# Designing a nanobody against BrxF

The target is BrxF, a P-loop-containing protein of the BREX-3 system from Verrucomicrobiota; the sequence used may be a single domain of it.

Target sequence: MKTDFQQALAETMRHASSARHRLVLVVGEAGSGKTAFLQSIATAHTMQFLSLGEPLGIRLLEASPRTRPLVIEENVRQLLNGDSRGVCIDTTDILFSPDLRCDPLRLACSISQNMFVAFSLTGRVEGKRFIRGYPDHPEFYSEELPSIPVIILNRSEATFHAY

Starting nanobody: QVQLQESGGGLVQAGGSLRLSCAASGSIFSDNVMGWYRQAPGKLRELVAAISDEGDTLYADSVKGRFTISRDNAKNTVYLQMNSLKAEDTAVYYCNAARLRGNGIDSYWGQGTQVTVSS

This is the structural model for those sequences.
């Protein structure tokens, strides 16, 4: 189990010179073990672990709702350790708030151009699509996954997919 | 077509002041968040100040207390009053109009105006 995801992670990190994005998505429902999984990656590879929700939320309070969308990416980048070769970003649910006008996958891709990123998503994968919530919900999100590694967690196991 | 036109840049001594203007054409100005960004050589473009269609303002920490953004909706113009200028303020300043959409932002950019602060 751990060998398969460790091997996939190592391959993703080795693609720096040829890959457009050095990104791995870690997908699972609430309680699937995403936090513990990302913490283990950060420890094993000596990377930053960032729980995004609280520190980003605090920074965004300094901007009005109408101006917040302009500063999302910069505020996320200000939370990154520039000396680290990579970051594990967890607690990303804040990025799905409609008020932020943010595309979380695009943001993750943007950051991964400069460093390795393991990025958590609360939701599920159906076929090639990441899905969060239901169509009537304000935070509903459904997008085709980019051609990158995805690790799917379900409490007792991790499965690796390349899309 | 629709465009943003900056003016008011130039050379100024440290401690001096400049006022930048950005005139918008068409419907680009209304309902959009207007802003000023700057980019120094070898650095990333950064937000300097923004002002919403409702008048809310936002400033980068490095310019708070020295710069003031304002808008004149009748003239479709946004201004940046820059006081107490420092050498570190030297950059190309870009006007931006940001249209907020459901899941993103559409940005429109001016050509830029050079501000050079001599010490």
């Amino acid at each position: 189990m751990k060998t398969d995801f460790q091997q996939a992670l190592a391959e993703t990190m080795r693609h720096a010179s040829s890959a457009r994005h050095r990104l791995v998505l870690v997908v699972g429902e609430a309680g699937s073990g995403k936090t513990a999984f990302l913490q283990s990656i950060a420890t094993a590879h000596t990377m930053q672990f960032l729980s995004l929700g609280e520190p980003l939320g605090i920074r965004l309070l300094e901007a009005s709702p109408r101006t917040r969308p302009l500063v999302i990416e910069e505020n996320v980048r200000q939370l990154l350790n520039g000396d680290s070769r990579g970051v594990c970003i967890d607690t990303t649910d804040i990025l799905f708030s409609p008020d932020l006008r943010c595309d979380p996958l695009r943001l993750a891709c943007s950051i991964s151009q400069n460093m390795f990123v393991a990025f958590s998503l609360t939701g599920r994968v159906e076929g090639k699509r990441f899905i969060r919530g239901y169509p009537d919900h304000p935070e509903f999100y459904s997008e085709e996954l980019p051609s990158i590694p995805v690790i799917i967690l379900n409490r007792s196991e991790a499965t690796f997919h390349a899309y | 077509q629709v465009q943003l036109q900056e003016s008011g840049g130039g050379l100024v001594q440290a401690g001096g002041s400049l006022r930048l203007s950005c005139a918008a054409s068409g419907s680009i100005f209304s309902d959009n968040v207007m802003g000023w960004y700057r980019q120094a050589p070898g650095k990333l473009r950064e937000l300097v100040a923004a002002i919403s269609d409702e008048g809310d303002t936002l400033y980068a920490d490095s310019v708070k207390g020295r710069f003031t953004i304002s808008r004149d909706n009748a003239k479709n113009t946004v201004y940046l009053q820059m006081n107490s200028l420092k050498a570190e303020d030297t950059a190309v300043y870009y006007c931006n109009a940001a249209r907020l959409r459901g899941n993103g932002i559409d940005s429109y950019w001016g050509q830029g105006t050079q501000v050079t602060v001599s010490s």

The site combines a loop carrying S64, R66 and T67, a helical patch formed by P69, L70 and V71, and a separate loop around the target's R101. Numbering runs sequentially along each chain, without an antibody scheme. All structures and binding effects here are computed, and none is measured.

Mutations always refer to the nanobody. Each candidate is built on and compared with the working design, the best so far.

## The helical patch and its flanking loops

We begin with V33->M, L58->P and L100->T. V33 rests on the target's L70, L58 on its A63, T67 and V71, and L100 on its R66, P69 and R101. The candidate ranks far worse, with no reliable bound structure. Proline may distort CDR2 and threonine offers less nonpolar surface, but the effects cannot be separated.

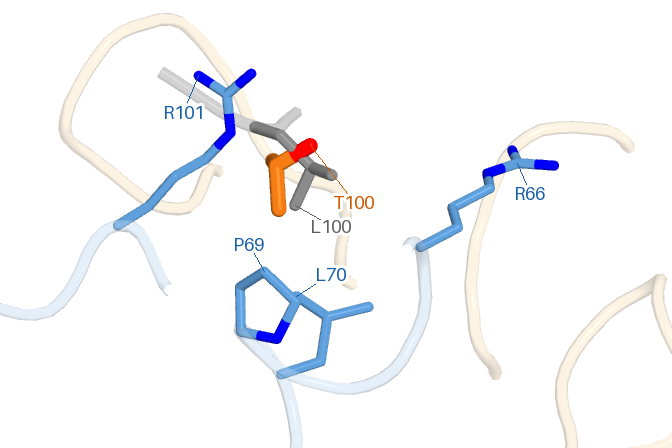
L100->T beside target R66, P69, L70 and R101, with the old side chain gray, the new one orange and target residues blue. In every panel, a dashed line is a polar contact in that particular model; only those that persist from model to model count as bonds in the text.

S52->N changes a serine lying against the target's R66, while R101->L changes an arginine that hydrogen-bonds through its backbone to the target's own R101. Predicted affinity is much lower, and the placement is uncertain. Asparagine may be too large beside R66.

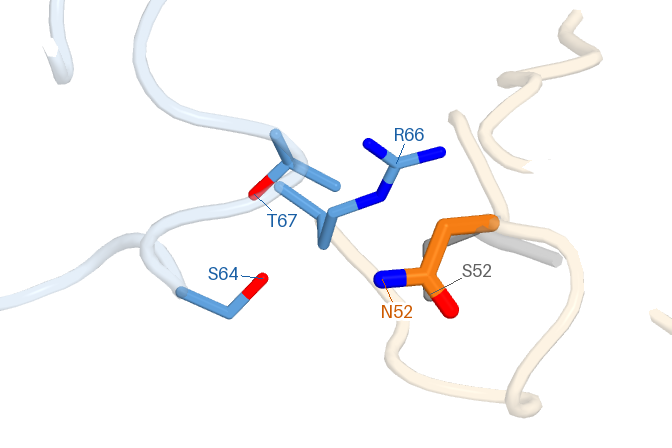
S52->N, laid onto the earlier pose, with target S64, R66 and T67.

Next, S52->T alters the same contact with R66, and I105->M replaces an isoleucine touching the target's P69 and L70. This pair comes out far behind in the prediction, without a dependable pose. Threonine adds a branch and methionine adds flexibility; either might disturb a close fit.

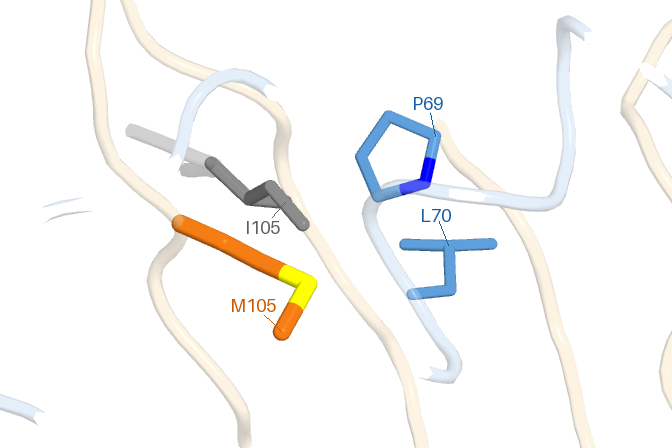
I105->M with target P69 and L70.

E54->D and D56->E exchange the lengths of two acidic side chains, which respectively graze the target's R66 and rest on its S64. The exchange is predicted to weaken binding greatly, leaving no clear binding mode. Since charge is conserved, reach and shape probably matter here.

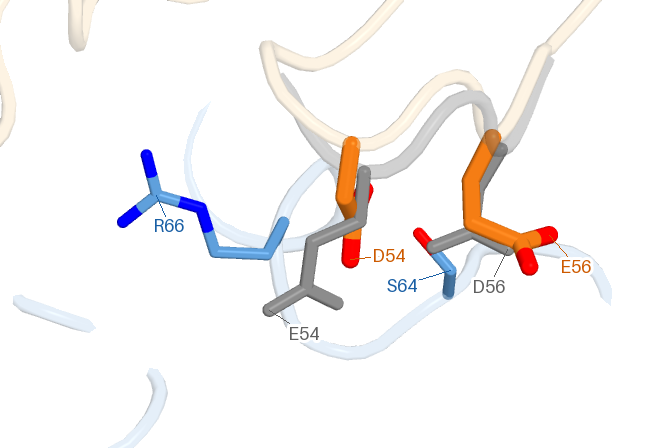
D56->E and E54->D with target S64 and R66.

D56->Y, L100->I and G102->E alter the contact with S64, the packing against R66, P69 and R101, and a glycine that brushes the target's P98 and R101. The candidate underperforms badly in silico. No trustworthy complex emerges to show which mutation is responsible.

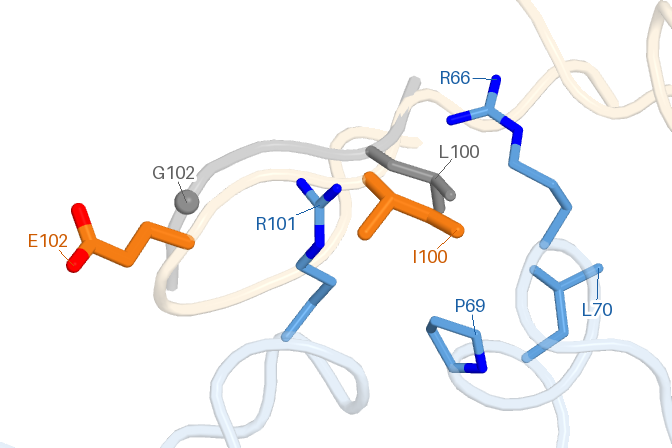
L100->I and G102->E, laid onto the earlier pose, with target R66, P69, L70 and R101.

D31 makes a backbone hydrogen bond to the target's R66. D31->S joins S52->T, also against R66, and G102->L, near P98 and R101. The trio ranks much worse and finds no settled position. Threonine at 52 recurs here, which makes it a suspect without isolating it.

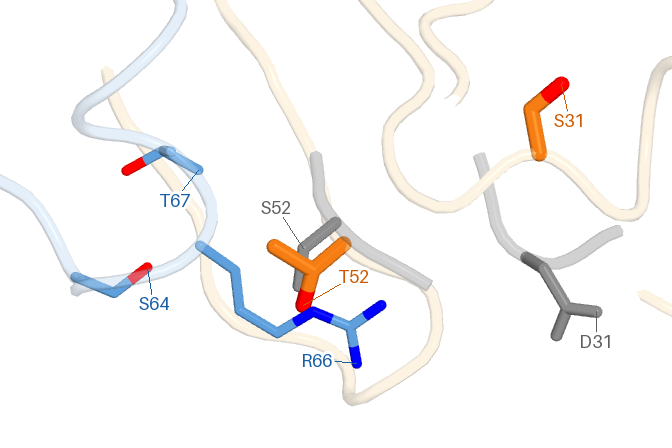
S52->T and D31->S with target S64, R66 and T67.

D31->L, V33->Y and R101->Y replace the residues facing the target's R66, L70 and R101, respectively. Predicted affinity is far lower, and the docking is unreliable. A tyrosine ring may need more room than position 33 offers.

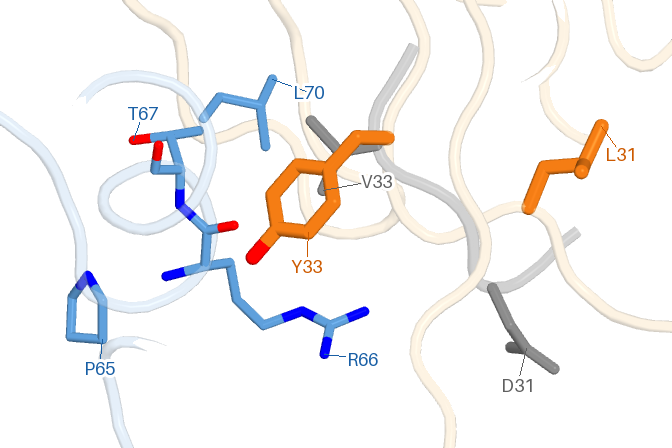
V33->Y and D31->L, laid onto the earlier pose, with target P65, R66, T67 and L70.

L58->F and I105->K change the residues lying on the target's V71 and L70, while N103->G trims one that skims its R101, C102, D103 and Y141. The combination falls well behind in the prediction, with no credible pose. Glycine could loosen CDR3, though the cause is unresolved.

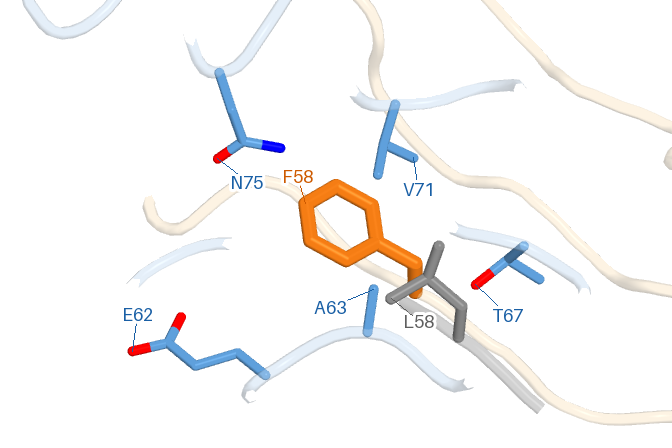
L58->F with target E62, A63, T67, V71 and N75.

D53 forms a salt bridge with the target's R66. D53->G comes with D56->Y, at S64, and R101->T, at the backbone bond to the target's R101. These are predicted to weaken binding sharply, and no firm arrangement is found. Removing two acids near a positive arginine is a plausible cost.

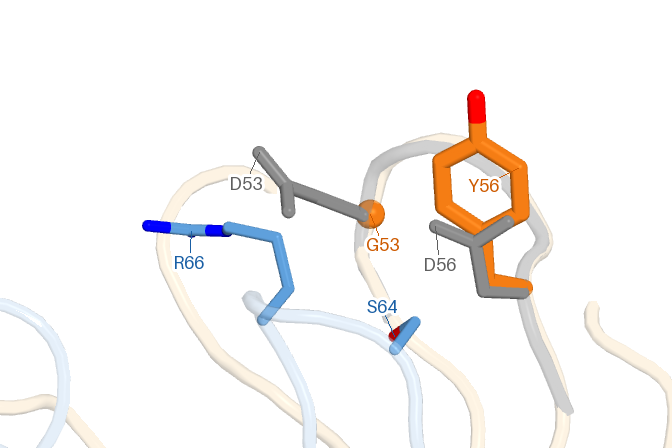
D56->Y and D53->G, laid onto the earlier pose, with target S64 and R66.

Now consider D31->G and S52->N, both at residues touching R66, with V33->W over L70. The candidate ranks far worse, again without a convincing complex. Enlarging both 33 and 52 may crowd the interface.

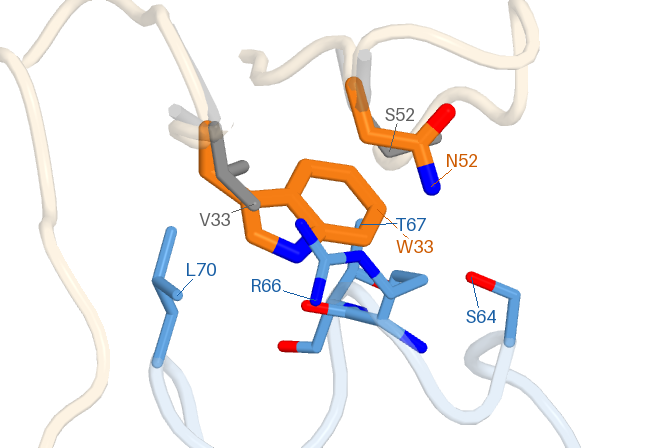
V33->W and S52->N, laid onto the earlier pose, with target S64, R66, T67 and L70.

## CDR3 and the surface around the target's R101

R101->W alone replaces the arginine whose backbone bonds to the target's R101. It underperforms in silico. The tryptophan only grazes that residue, the hydrogen bond disappears, and the nanobody's L100 leaves R66. A side chain can apparently influence a backbone contact, perhaps by shaping the loop.

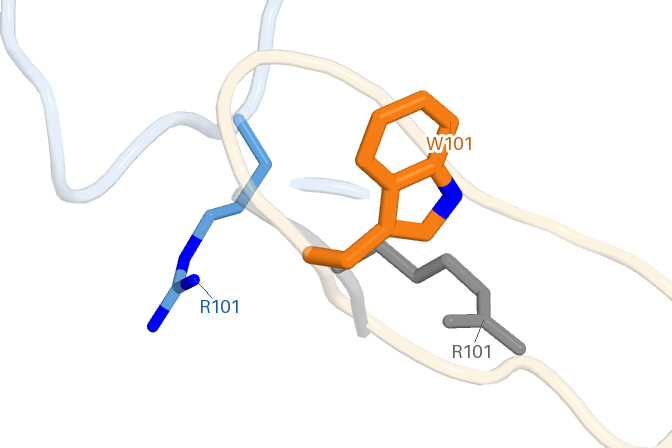
R101->W with the target's R101.

V33->I extends the side chain on L70, and E54->M replaces the acid lightly touching R66. Predicted affinity is about the same. I33 reaches both R66 and L70, while M54 makes no lasting contact. Both may be neutral, or a small gain may offset a small loss.

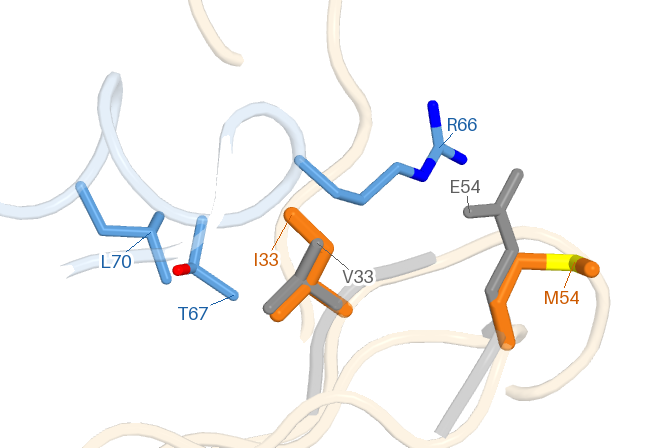
V33->I and E54->M with target R66, T67 and L70.

G102->R puts a long, charged side chain where glycine brushes the target's P98 and R101. It comes out ahead in the prediction and enters the working design. R102 keeps those light contacts and also skims H137, P138 and F140, although L100 again leaves R66. The extra reach may help, but such faint contacts do not fully explain the gain.

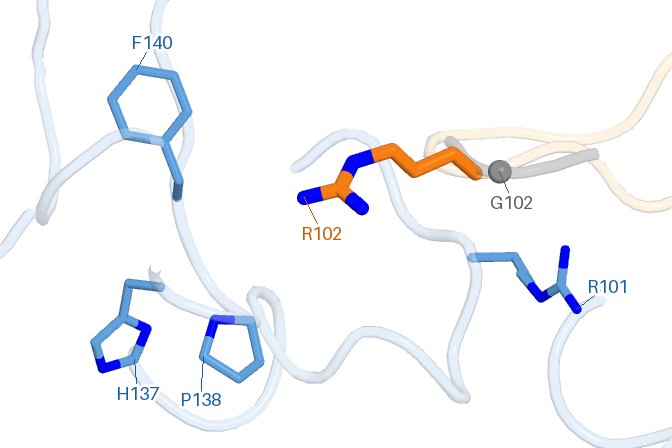
G102->R with target R101, H137, P138 and F140.

## The faces around L70 and R66

A50->Y replaces an alanine that scarcely reaches the target's L70, and L58->Y a leucine now resting on T67 and V71. The pair outperforms the working design in silico, and both are kept.

Y50 lies against L70 and V71, while Y58 covers A63 and V71 and hydrogen-bonds to N75. Framework L47 gains contact with the target's V71 and E74, and L44 with its N114, though G104 loses its backbone bond to the target's R101. Tyrosine seems suited to a nonpolar patch with a polar rim. The earlier F58 lacks the hydroxyl, but its accompanying mutations prevent a clean comparison.

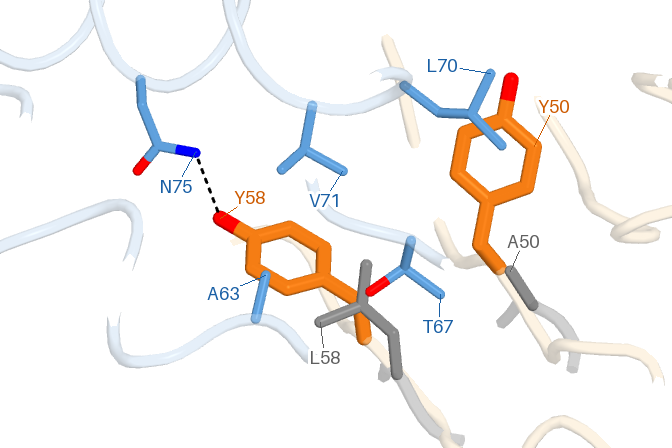
L58->Y and A50->Y with target A63, T67, L70, V71 and N75.

V33->A and S52->A shrink the residues on L70 and R66, while I105->R replaces one now touching the target's P69, L70 and R101. The candidate ranks better, and all three mutations carry forward.

A33 still meets L70, and A52 just grazes R66 and T67. R105 lies along L70 and hydrogen-bonds to its backbone. Around R66, the bonds from D31 and D53 give way to a salt bridge from E54. D56 gains a hydrogen bond to S64, and Y50 leaves V71. Smaller side chains may let the surfaces settle differently, but no single mutation can be credited.

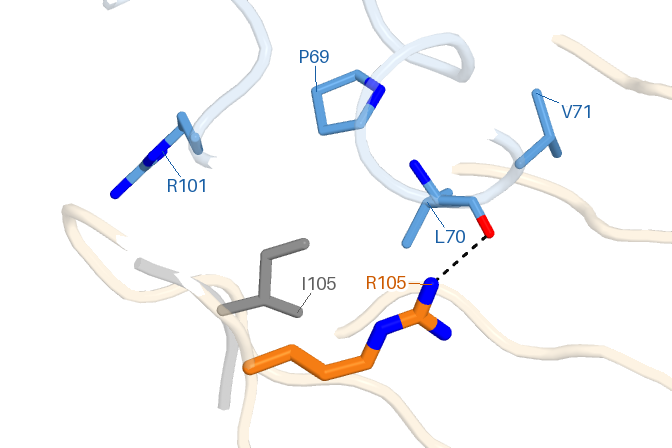
I105->R with target P69, L70, V71 and R101.

Y50->F removes a hydroxyl from the ring on L70. D56->V replaces the acid that bonds to S64 and lies against R66. Predicted affinity is much lower, with no secure pose. Valine cannot make that side-chain bond, a likely cost, although the missing hydroxyl may also matter.

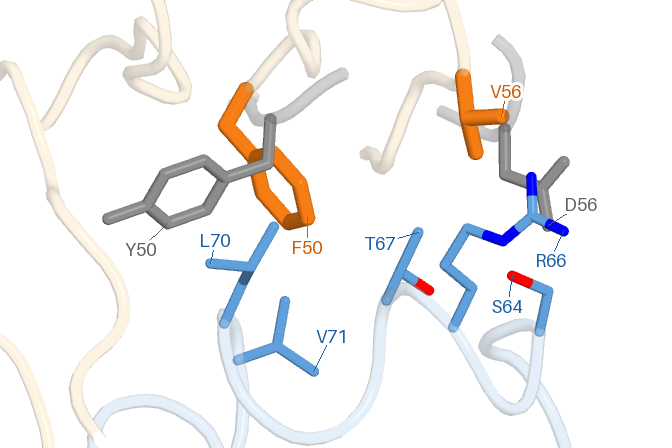
D56->V and Y50->F with target S64, R66, T67, L70 and V71.

A98->G removes a methyl group that only brushes the target's L70. It is predicted to weaken binding severely, and the complex becomes uncertain. So slight a contact hardly explains this; glycine may make the base of CDR3 too flexible.

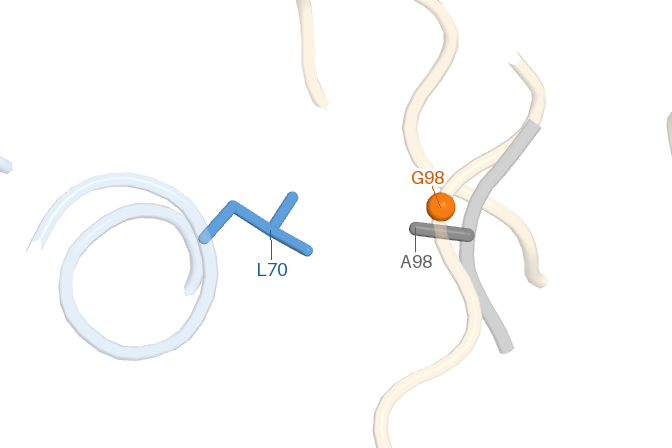
A98->G with target L70.

## What the target asks of a binder

The best design carries V33->A, A50->Y, S52->A, L58->Y, G102->R and I105->R. It ranks far better than the start, with a confidently modelled interface.

Final sequence: QVQLQESGGGLVQAGGSLRLSCAASGSIFSDNAMGWYRQAPGKLRELVAYIADEGDTYYADSVKGRFTISRDNAKNTVYLQMNSLKAEDTAVYYCNAARLRRNGRDSYWGQGTQVTVSS

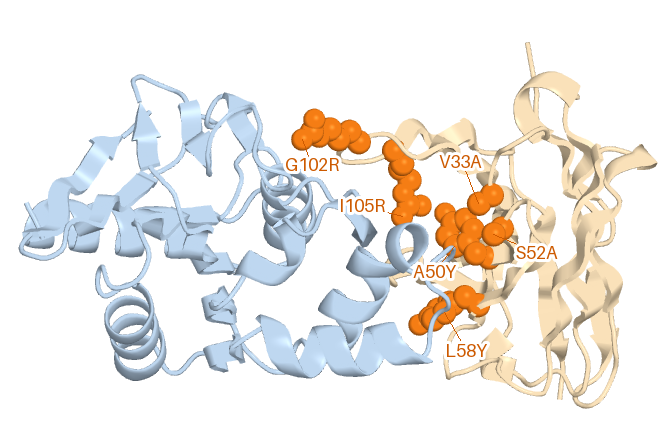
The final complex, with the target pale blue, the nanobody pale orange and side chains that differ from the start as orange spheres.

The predictions favor covering the target's P69, L70 and V71 with nonpolar surface from A33, L47, Y50, Y58 and L100. They also favor polar groups at that patch's edge, where Y58 bonds to N75 and R105 to the backbone of L70.

The target's S64 and R66 suit acidic partners, here D56 and E54. Its R101 loop is held by backbone bonds from the nanobody's R101 and G104 in the final model, with N103 bonding to the backbone of C102. Arginine is favored at the nanobody's position 102. In the framework, D61 and K64 form salt bridges with the target's R59 and E62.

The clearest changes to avoid are glycine at 98 and tryptophan at 101, each predicted to weaken binding on its own. Less certainly, because they appear only in combinations, the predictions disfavor side chains larger than isoleucine at 33 or serine at 52, and replacement of D56 or L100.